The target is a carboxypeptidase regulatory-like domain-containing protein from an Actinomycetes bacterium.

Target sequence: MRKVSLALAAALFLVSGAQATPVASGLHGIVTRGPIVPVCVAEQPCTAPAKNTTLLFSRNGQVIARTKTDLAGRYHLRLRPGTYGVSLTTRLRIGRGLEPDHVGVRAGHYARFDFSIDTGIR

Starting nanobody, numbered sequentially along the chain: QVQLVESGGGLVQAGGSLRLSCAASGSISGLAFYGWYRQAPGKERELVAAIILIIGYTYYADSVKGRFTISRDNAKNTVYLQMNSLKPEDTAVYYCAAFDVADNRFYWGQGTQVTVSS

A model of the two together, with the target as the first chain:
Amino acid sequence: MRKVSLALAAALFLVSGAQATPVASGLHGIVTRGPIVPVCVAEQPCTAPAKNTTLLFSRNGQVIARTKTDLAGRYHLRLRPGTYGVSLTTRLRIGRGLEPDHVGVRAGHYARFDFSIDTGIR
Amino acid sequence: QVQLVESGGGLVQAGGSLRLSCAASGSISGLAFYGWYRQAPGKERELVAAIILIIGYTYYADSVKGRFTISRDNAKNTVYLQMNSLKPEDTAVYYCAAFDVADNRFYWGQGTQVTVSS
């Protein structure tokens, strides 16, 4: 029963709503952090990529998904359509932290959405 | 991953001078700046001077400009604050601070007391 049904179910049955089909919607983008210096001047970048940073996506107070940025601050993930709260694994002791703290995911869209982390450096 | 140790504080008469030192150790290659902050009793901690490491830009608060000089010895990984023409209102705990971009952390020393008597 697993032999032909498994192969056929992946093609026929699971397409109709089963979890074997990849989610078509999601987000990708860049996370930056700043300011990284207390005074911003023209020759000095005031922000940097937020590398190796985990983003938590939540709904109704529950973490639904997570993603981690690369060395250039890039992230990507697939999410079902809806509005998500977005947070870091560690609350910052100073600054306003991750901005924005929420994001909408549209059906059929793998959209670019960038975040920033306010470091609180003044 | 960064340790900052201040030294050089003490008691000095108005008009006198002190030189503060901040020895940095650990994984310091990712630091964006060194800063000297101070906190007087009942007041918020304030930036006094900073040096932005990539470009060597120095900044001074208006209250200390012309009297204080921040400098750096790269060979010793040490930052200095030369404080001249000291006034009683310069009395505070002075803190060395740095921000490491690599780990997204703000590091502080334990502070050194500067007391300027009339």

All the structures and binding effects that follow are predicted by computation, and none has been measured.

## I52R

The binder's I52 lies in CDR2, and its contacts are unknown because the starting design cannot be placed reliably on the target. Should I52R be avoided? Yes, predicted binding drops. The mutant has no dependable placement either, so contacts cannot tell us why the long, charged arginine fares worse. The starting design remains our baseline.

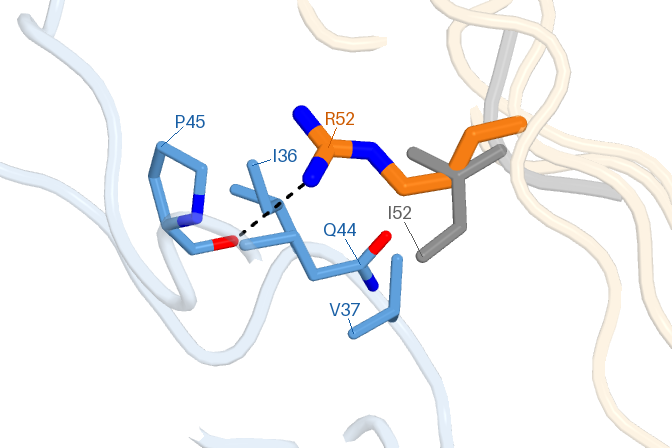
I52R near target I36, V37, Q44 and P45, with the old binder laid onto the new pose (old side chain gray, new one orange, target residues blue). In every panel, a dashed line is a polar contact in that particular model; a bond that most other predictions lack is treated as absent in the text.

## F33I

The binder's F33, in CDR1, likewise has no partners we can name yet. Does F33I, which trades its ring for a branched aliphatic chain, improve binding? No, the prediction is a regression. The complex is still too uncertain to offer an explanation, and phenylalanine stays.

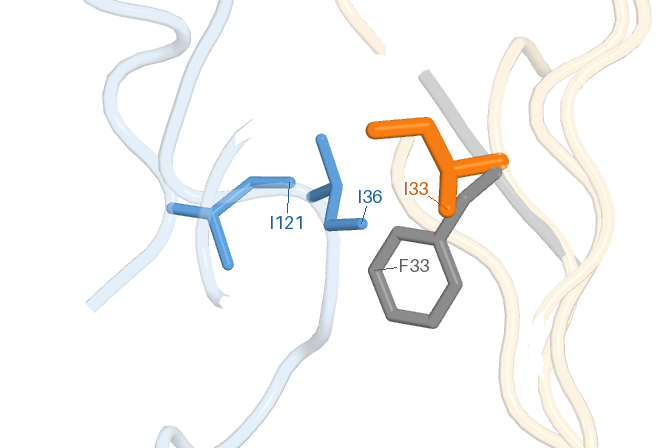
F33I near target I36 and I121, with the old binder laid onto the new pose.

## I52Y

Back in CDR2, where the contacts of I52 are unresolved, is I52Y a downgrade from the baseline? No, it is a predicted upgrade, and the binder now takes up a well-defined position. Y52 rests against the target's V37, P38 and V41 and forms a hydrogen bond with the backbone of V39.

Tyrosine probably suits this loop because its ring covers nonpolar side chains while its hydroxyl can meet the polar main chain. Neither isoleucine nor arginine offers that pairing. I52Y becomes the baseline.

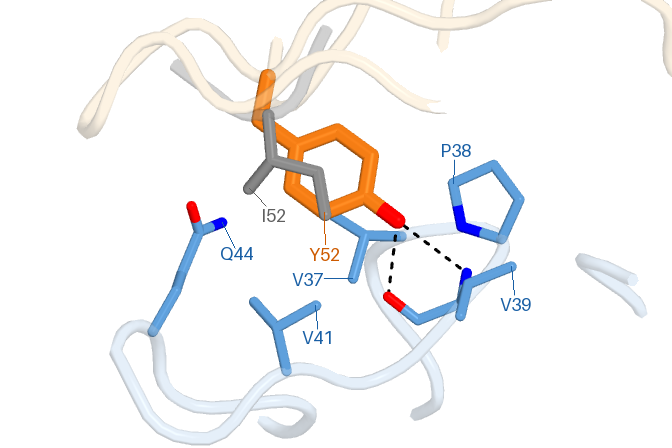
I52Y with target V37, P38, V39, V41 and Q44.

## F33D

We can now see the binder's F33 lying against the target's V37, P38 and I121. How does F33D change binding? It erodes predicted binding severely, and the binder's position becomes uncertain again. Aspartate is short and charged, so it would probably leave this greasy patch uncovered, and these three side chains cannot replace the water around its carboxylate.

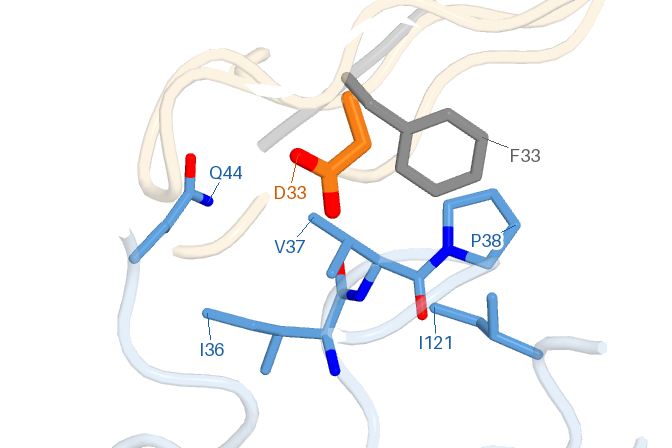
F33D laid onto the earlier design's pose, with target I36, V37, P38, Q44 and I121.

## F33M

F33M keeps a nonpolar side chain facing the target's V37, P38 and I121. Should it be avoided? Yes, computed binding falls steeply, and no convincing complex emerges. Being hydrophobic is apparently not enough here. A thin, flexible methionine may be a poor stand-in for a broad, rigid ring.

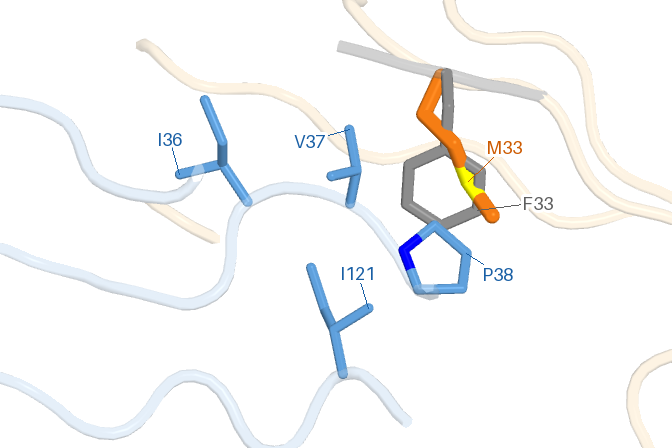
F33M laid onto the earlier design's pose, with target I36, V37, P38 and I121.

## F33Y

F33Y adds just a hydroxyl to the ring that touches the target's V37, P38 and I121. Is that an improvement? No, it is a large predicted regression, leaving the binding mode unresolved. Perhaps the hydroxyl at the ring's tip finds neither room nor a partner, though we have no trustworthy contacts to check. A residue that helps at position 52 need not help at 33.

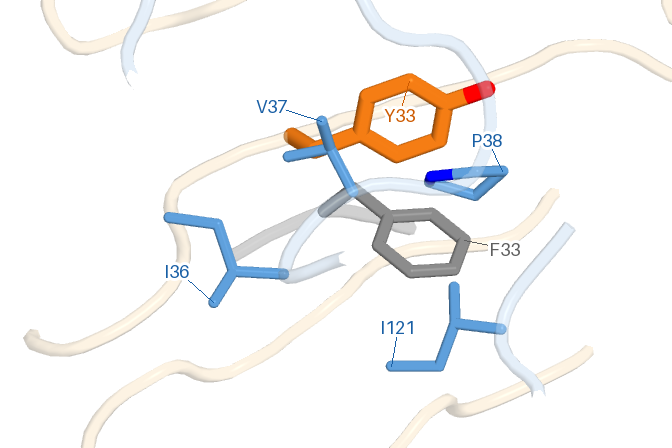
F33Y with target I36, V37, P38 and I121.

## F33I alongside Y52

F33I comes up again, now in a baseline where Y52 is present and F33 meets the target's V37, P38 and I121. Is it a downgrade in this setting? Yes, the prediction is worse, though less drastically than for aspartate, methionine or tyrosine. The binder loses its clear placement, plausibly because isoleucine cannot span the surface that the ring covers.

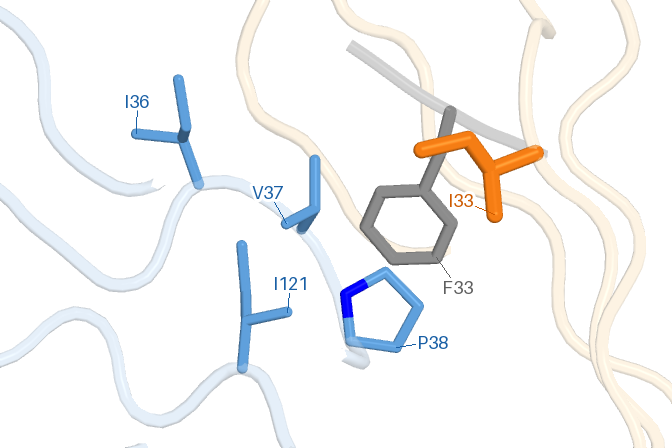
F33I with target I36, V37, P38 and I121.

## F33W

What does F33W do, putting a larger ring system where phenylalanine contacts the target's V37, P38 and I121? It leaves predicted binding about as it is. W33 keeps all three contacts and adds a hydrogen bond to the backbone of target I36. Elsewhere, the binder's F99 loses touch with target T119, and its N104 with target L92.

The gain and the losses may cancel. Tryptophan shows that the site can take extra bulk, so size alone is unlikely to explain tyrosine's result. The baseline keeps F33.

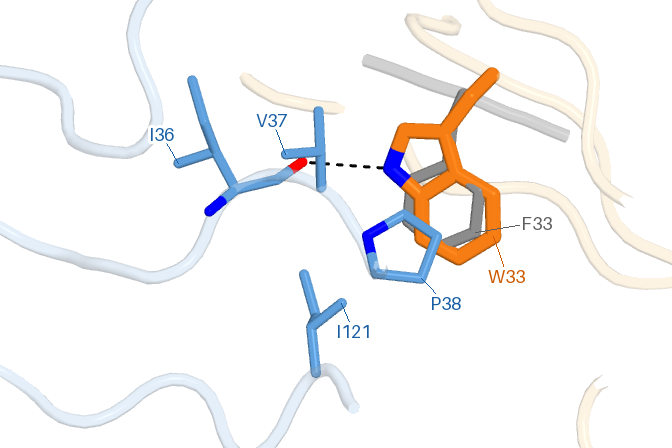
F33W with target I36, V37, P38 and I121.

## Y59R

The binder's Y59, on the CDR2 side, leans on the target's V39. Should we steer clear of Y59R? Yes, modelled binding drops, and the complex is no longer well defined. Valine offers nothing to a positive charge, and a mobile arginine probably covers it less well than a ring does.

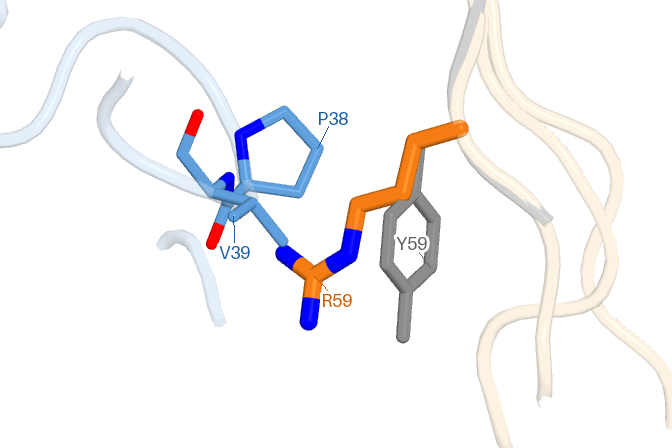
Y59R laid onto the earlier design's pose, with target P38 and V39.

## F33L

Leucine is a common replacement for phenylalanine. Does F33L improve on the ring's fit against the target's V37, P38 and I121? No, predicted binding is far worse, with no reliable arrangement of the two proteins. All three nonpolar chains tried here have lost ground, which suggests a need for a flat aromatic face. Such faces often stack well against proline.

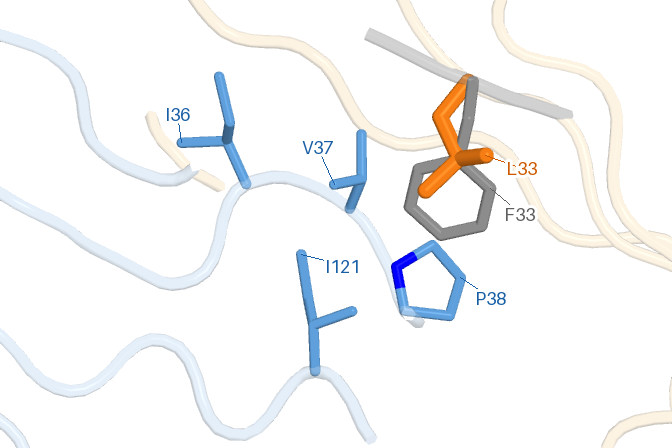
F33L laid onto the earlier design's pose, with target I36, V37, P38 and I121.

## Y57W

In CDR2, the binder's Y57 sits against the target's V41. Should Y57W count as a downgrade? Yes, binding is predicted to weaken, and the binder's placement falls into doubt. The wider indole may fit poorly beside this valine, or the hydroxyl may be missed; we cannot tell which. Tyrosine stays.

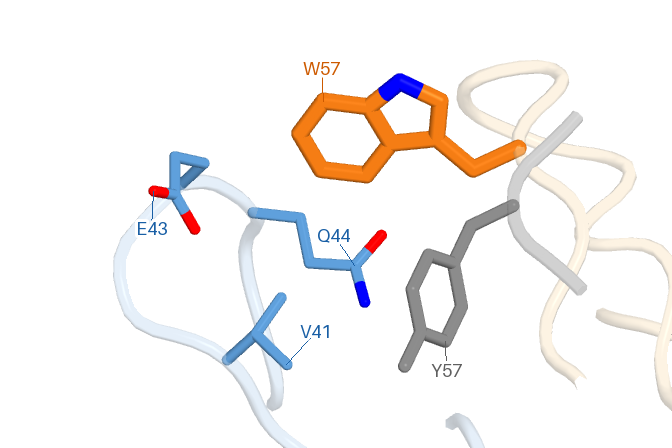
Y57W with target V41, E43 and Q44.

## F33R

F33R brings a positive charge to the spot where the binder's ring meets target V37, P38 and I121. What happens to binding? It falls sharply in the prediction, and no credible complex remains. Arginine has a flat end, but burying its charge among nonpolar groups is probably costly. Both signs of charge have now fared badly here.

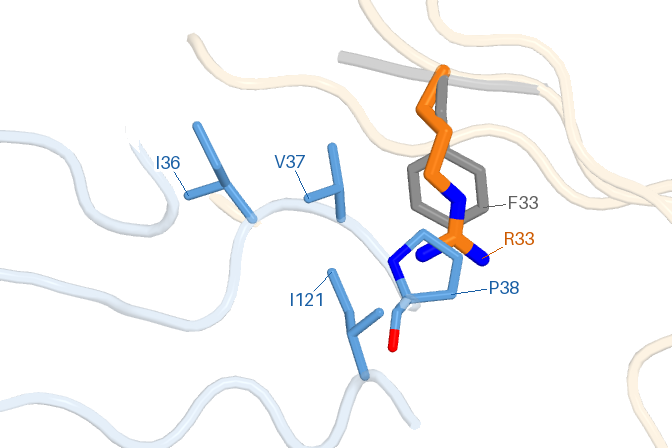
F33R laid onto the earlier design's pose, with target I36, V37, P38 and I121.

## F99Y

In CDR3, the binder's F99 nestles against the target's I36, T119 and I121. Should F99Y be avoided? No, it boosts predicted binding and joins I52Y in the baseline.

Y99 touches the same three residues, while the binder's N104 loses its contact with target L92, so the contacts do not explain the gain. One possibility is that this ring lies near a more polar edge of the patch than F33 does, where a hydroxyl is welcome.

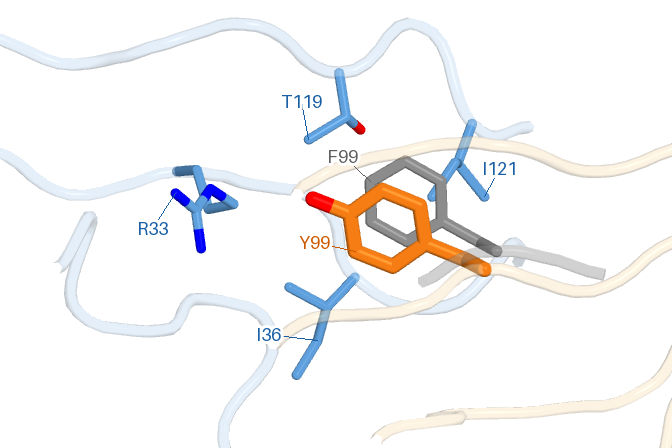
F99Y with target R33, I36, T119 and I121.

## N104Q

The binder's N104, also in CDR3, lies against the target's strand residue R33 and hydrogen-bonds to it. Does N104Q, one methylene longer, represent an improvement? Yes, a large predicted one, and it is carried forward.

Q104 gives up that hydrogen bond but still touches target R33, and it now lies along target K51 and bonds to its backbone. The backbone of the binder's A102 also bonds to K51, and its Y52 and I54 reach target Q44. Meanwhile the binder's V101 loses a backbone bond to R33 and its close contact with I36. The extra reach probably lets the amide anchor CDR3 to the K51 loop, with the rest of the interface adjusting.

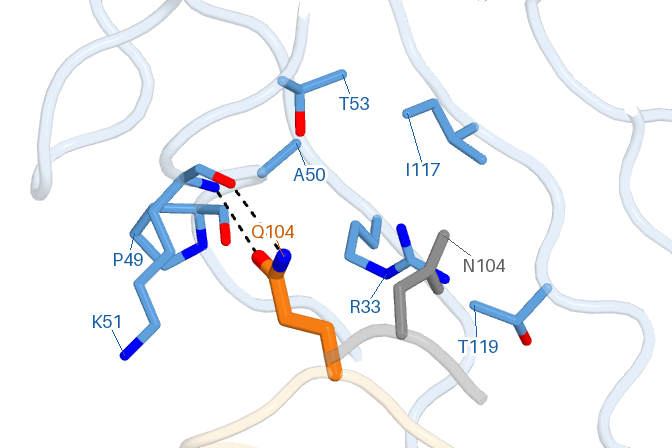
N104Q with target R33, P49, A50, K51, T53, I117 and T119.

## I55Y

The binder's I55, in CDR2, rests on two polar target residues, E43 and Q44. Is I55Y a step down from the baseline? Yes, the computed result is a downgrade. Y55 touches the same pair, and the binder's Y52 even gains contact with target V39, so the contacts leave the loss unexplained. A bulky ring may simply sit less comfortably in this part of CDR2. We keep I55.

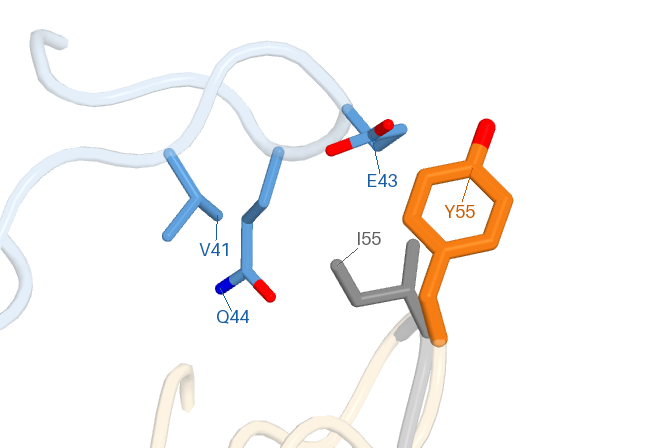
I55Y with target V41, E43 and Q44.

## I54F

Next door, the binder's I54 touches the target's Q44. How does I54F affect binding? Predicted binding stays about the same. F54 only grazes Q44, and the binder's Y52 loses its own contact with that residue. Since loosening both costs so little, these contacts are probably peripheral. The substitution is not adopted.

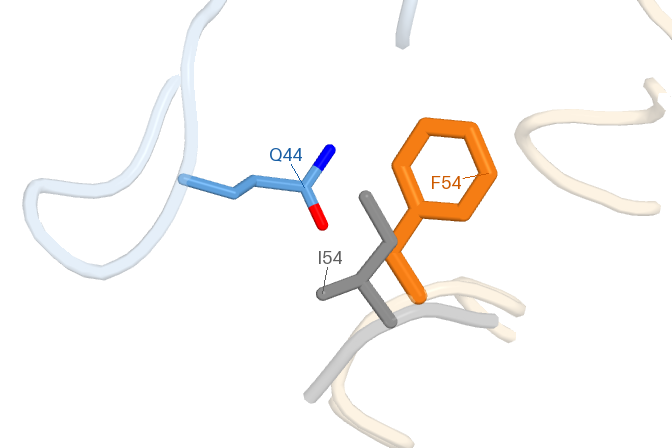
I54F with target Q44.

## I55V

I55V trims one carbon from the binder side chain that meets target E43 and Q44. Should it be avoided? Not necessarily; the prediction is neutral. V55 keeps both contacts and adds a hydrogen bond from its backbone to Q44, while the binder's Q104 picks up target A50. A compact, branched residue seems sufficient here, and added contacts need not bring a gain. The baseline is unchanged.

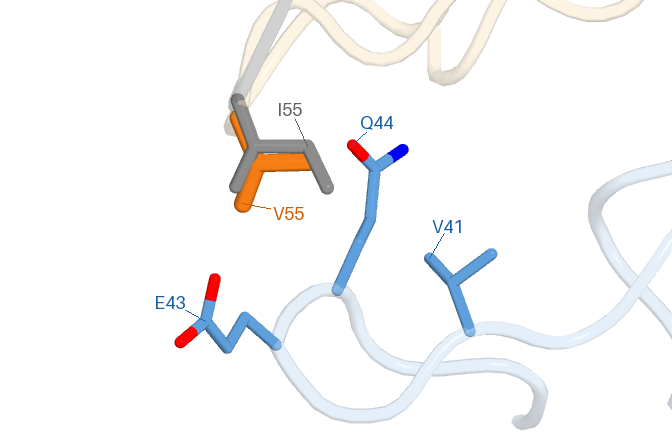
I55V with target V41, E43 and Q44.

## V101L

In the current baseline, the binder's V101 in CDR3 only brushes the target's I36, A48 and K51. Does V101L make for better binding? Yes, it is a predicted improvement and becomes the baseline.

L101 settles against target I36, and its backbone forms a hydrogen bond with K51. The longer side chain likely closes a gap that valine leaves. In CDR2, the binder's Y52 and I54 lose target Q44 and its I55 loses E43, another sign that this polar edge matters less than the nonpolar center.

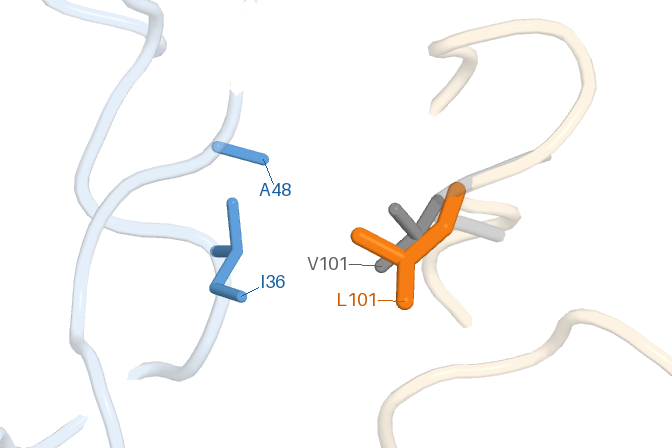
V101L with target I36 and A48.

## I55K

The binder's I55 now touches only target Q44, with the acidic E43 nearby. Is I55K a downgrade? Yes, predicted binding declines. K55 keeps the Q44 contact and the binder's I54 gains target P45, but no salt bridge to E43 appears. Lysine may lose flexibility and surrounding water with no charge pairing in return. Together with the tyrosine and valine mutants, this suggests a preference for compact, branched side chains, so I55 stays.

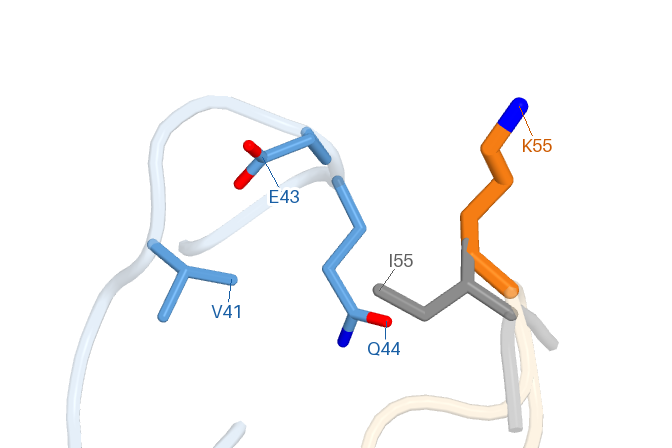
I55K with target V41, E43 and Q44.

## What the target wants

The best design overall carries I52Y+F99Y+V101L+N104Q. It has a confidently modelled interface and is predicted to bind far better than the start.

Final sequence: QVQLVESGGGLVQAGGSLRLSCAASGSISGLAFYGWYRQAPGKERELVAAIYLIIGYTYYADSVKGRFTISRDNAKNTVYLQMNSLKPEDTAVYYCAAYDLADQRFYWGQGTQVTVSS

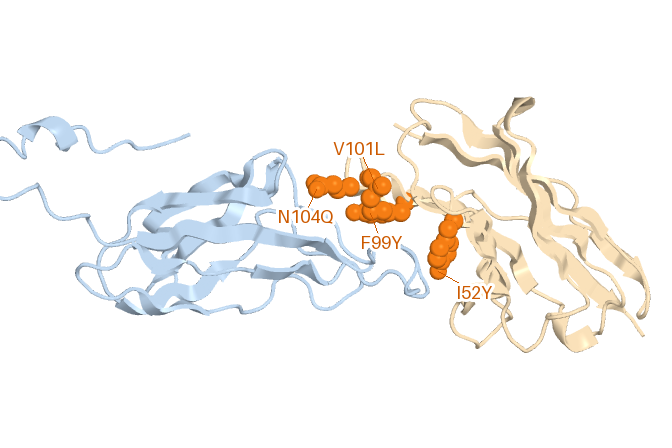
The whole final complex, with the target pale blue, the binder pale orange and the side chains that differ from the start as orange spheres.

The predictions favor aromatic cover for the target's nonpolar loop from I36 to V41 and for nearby I121. Binder position 33 needs phenylalanine, or tryptophan at no clear gain. Tyrosine at 52 combines cover with a bond to the target's V39 backbone, while the binder's Y57 and Y59 lie over V41 and V39. In the framework, the binder's L47 meets target P38 and its Y37 bonds to the backbone of R122, though neither was varied.

In CDR3, the predictions favor tyrosine at 99, which in the final model touches target I36 and I121 and hydrogen-bonds to R33. They also favor leucine at 101 to reach I36, and glutamine at 104 to reach the K51 backbone. The binder's backbone at 101 and 102 also bonds to K51, and its unvaried F106 covers target I94 and I121.

The same predictions argue against charged, aliphatic or tyrosine residues at binder position 33, arginine at 52 or 59, and tryptophan at 57. At the polar edge around target E43 and Q44, phenylalanine at 54 brings no gain, and position 55 is best left as isoleucine or valine rather than tyrosine or lysine.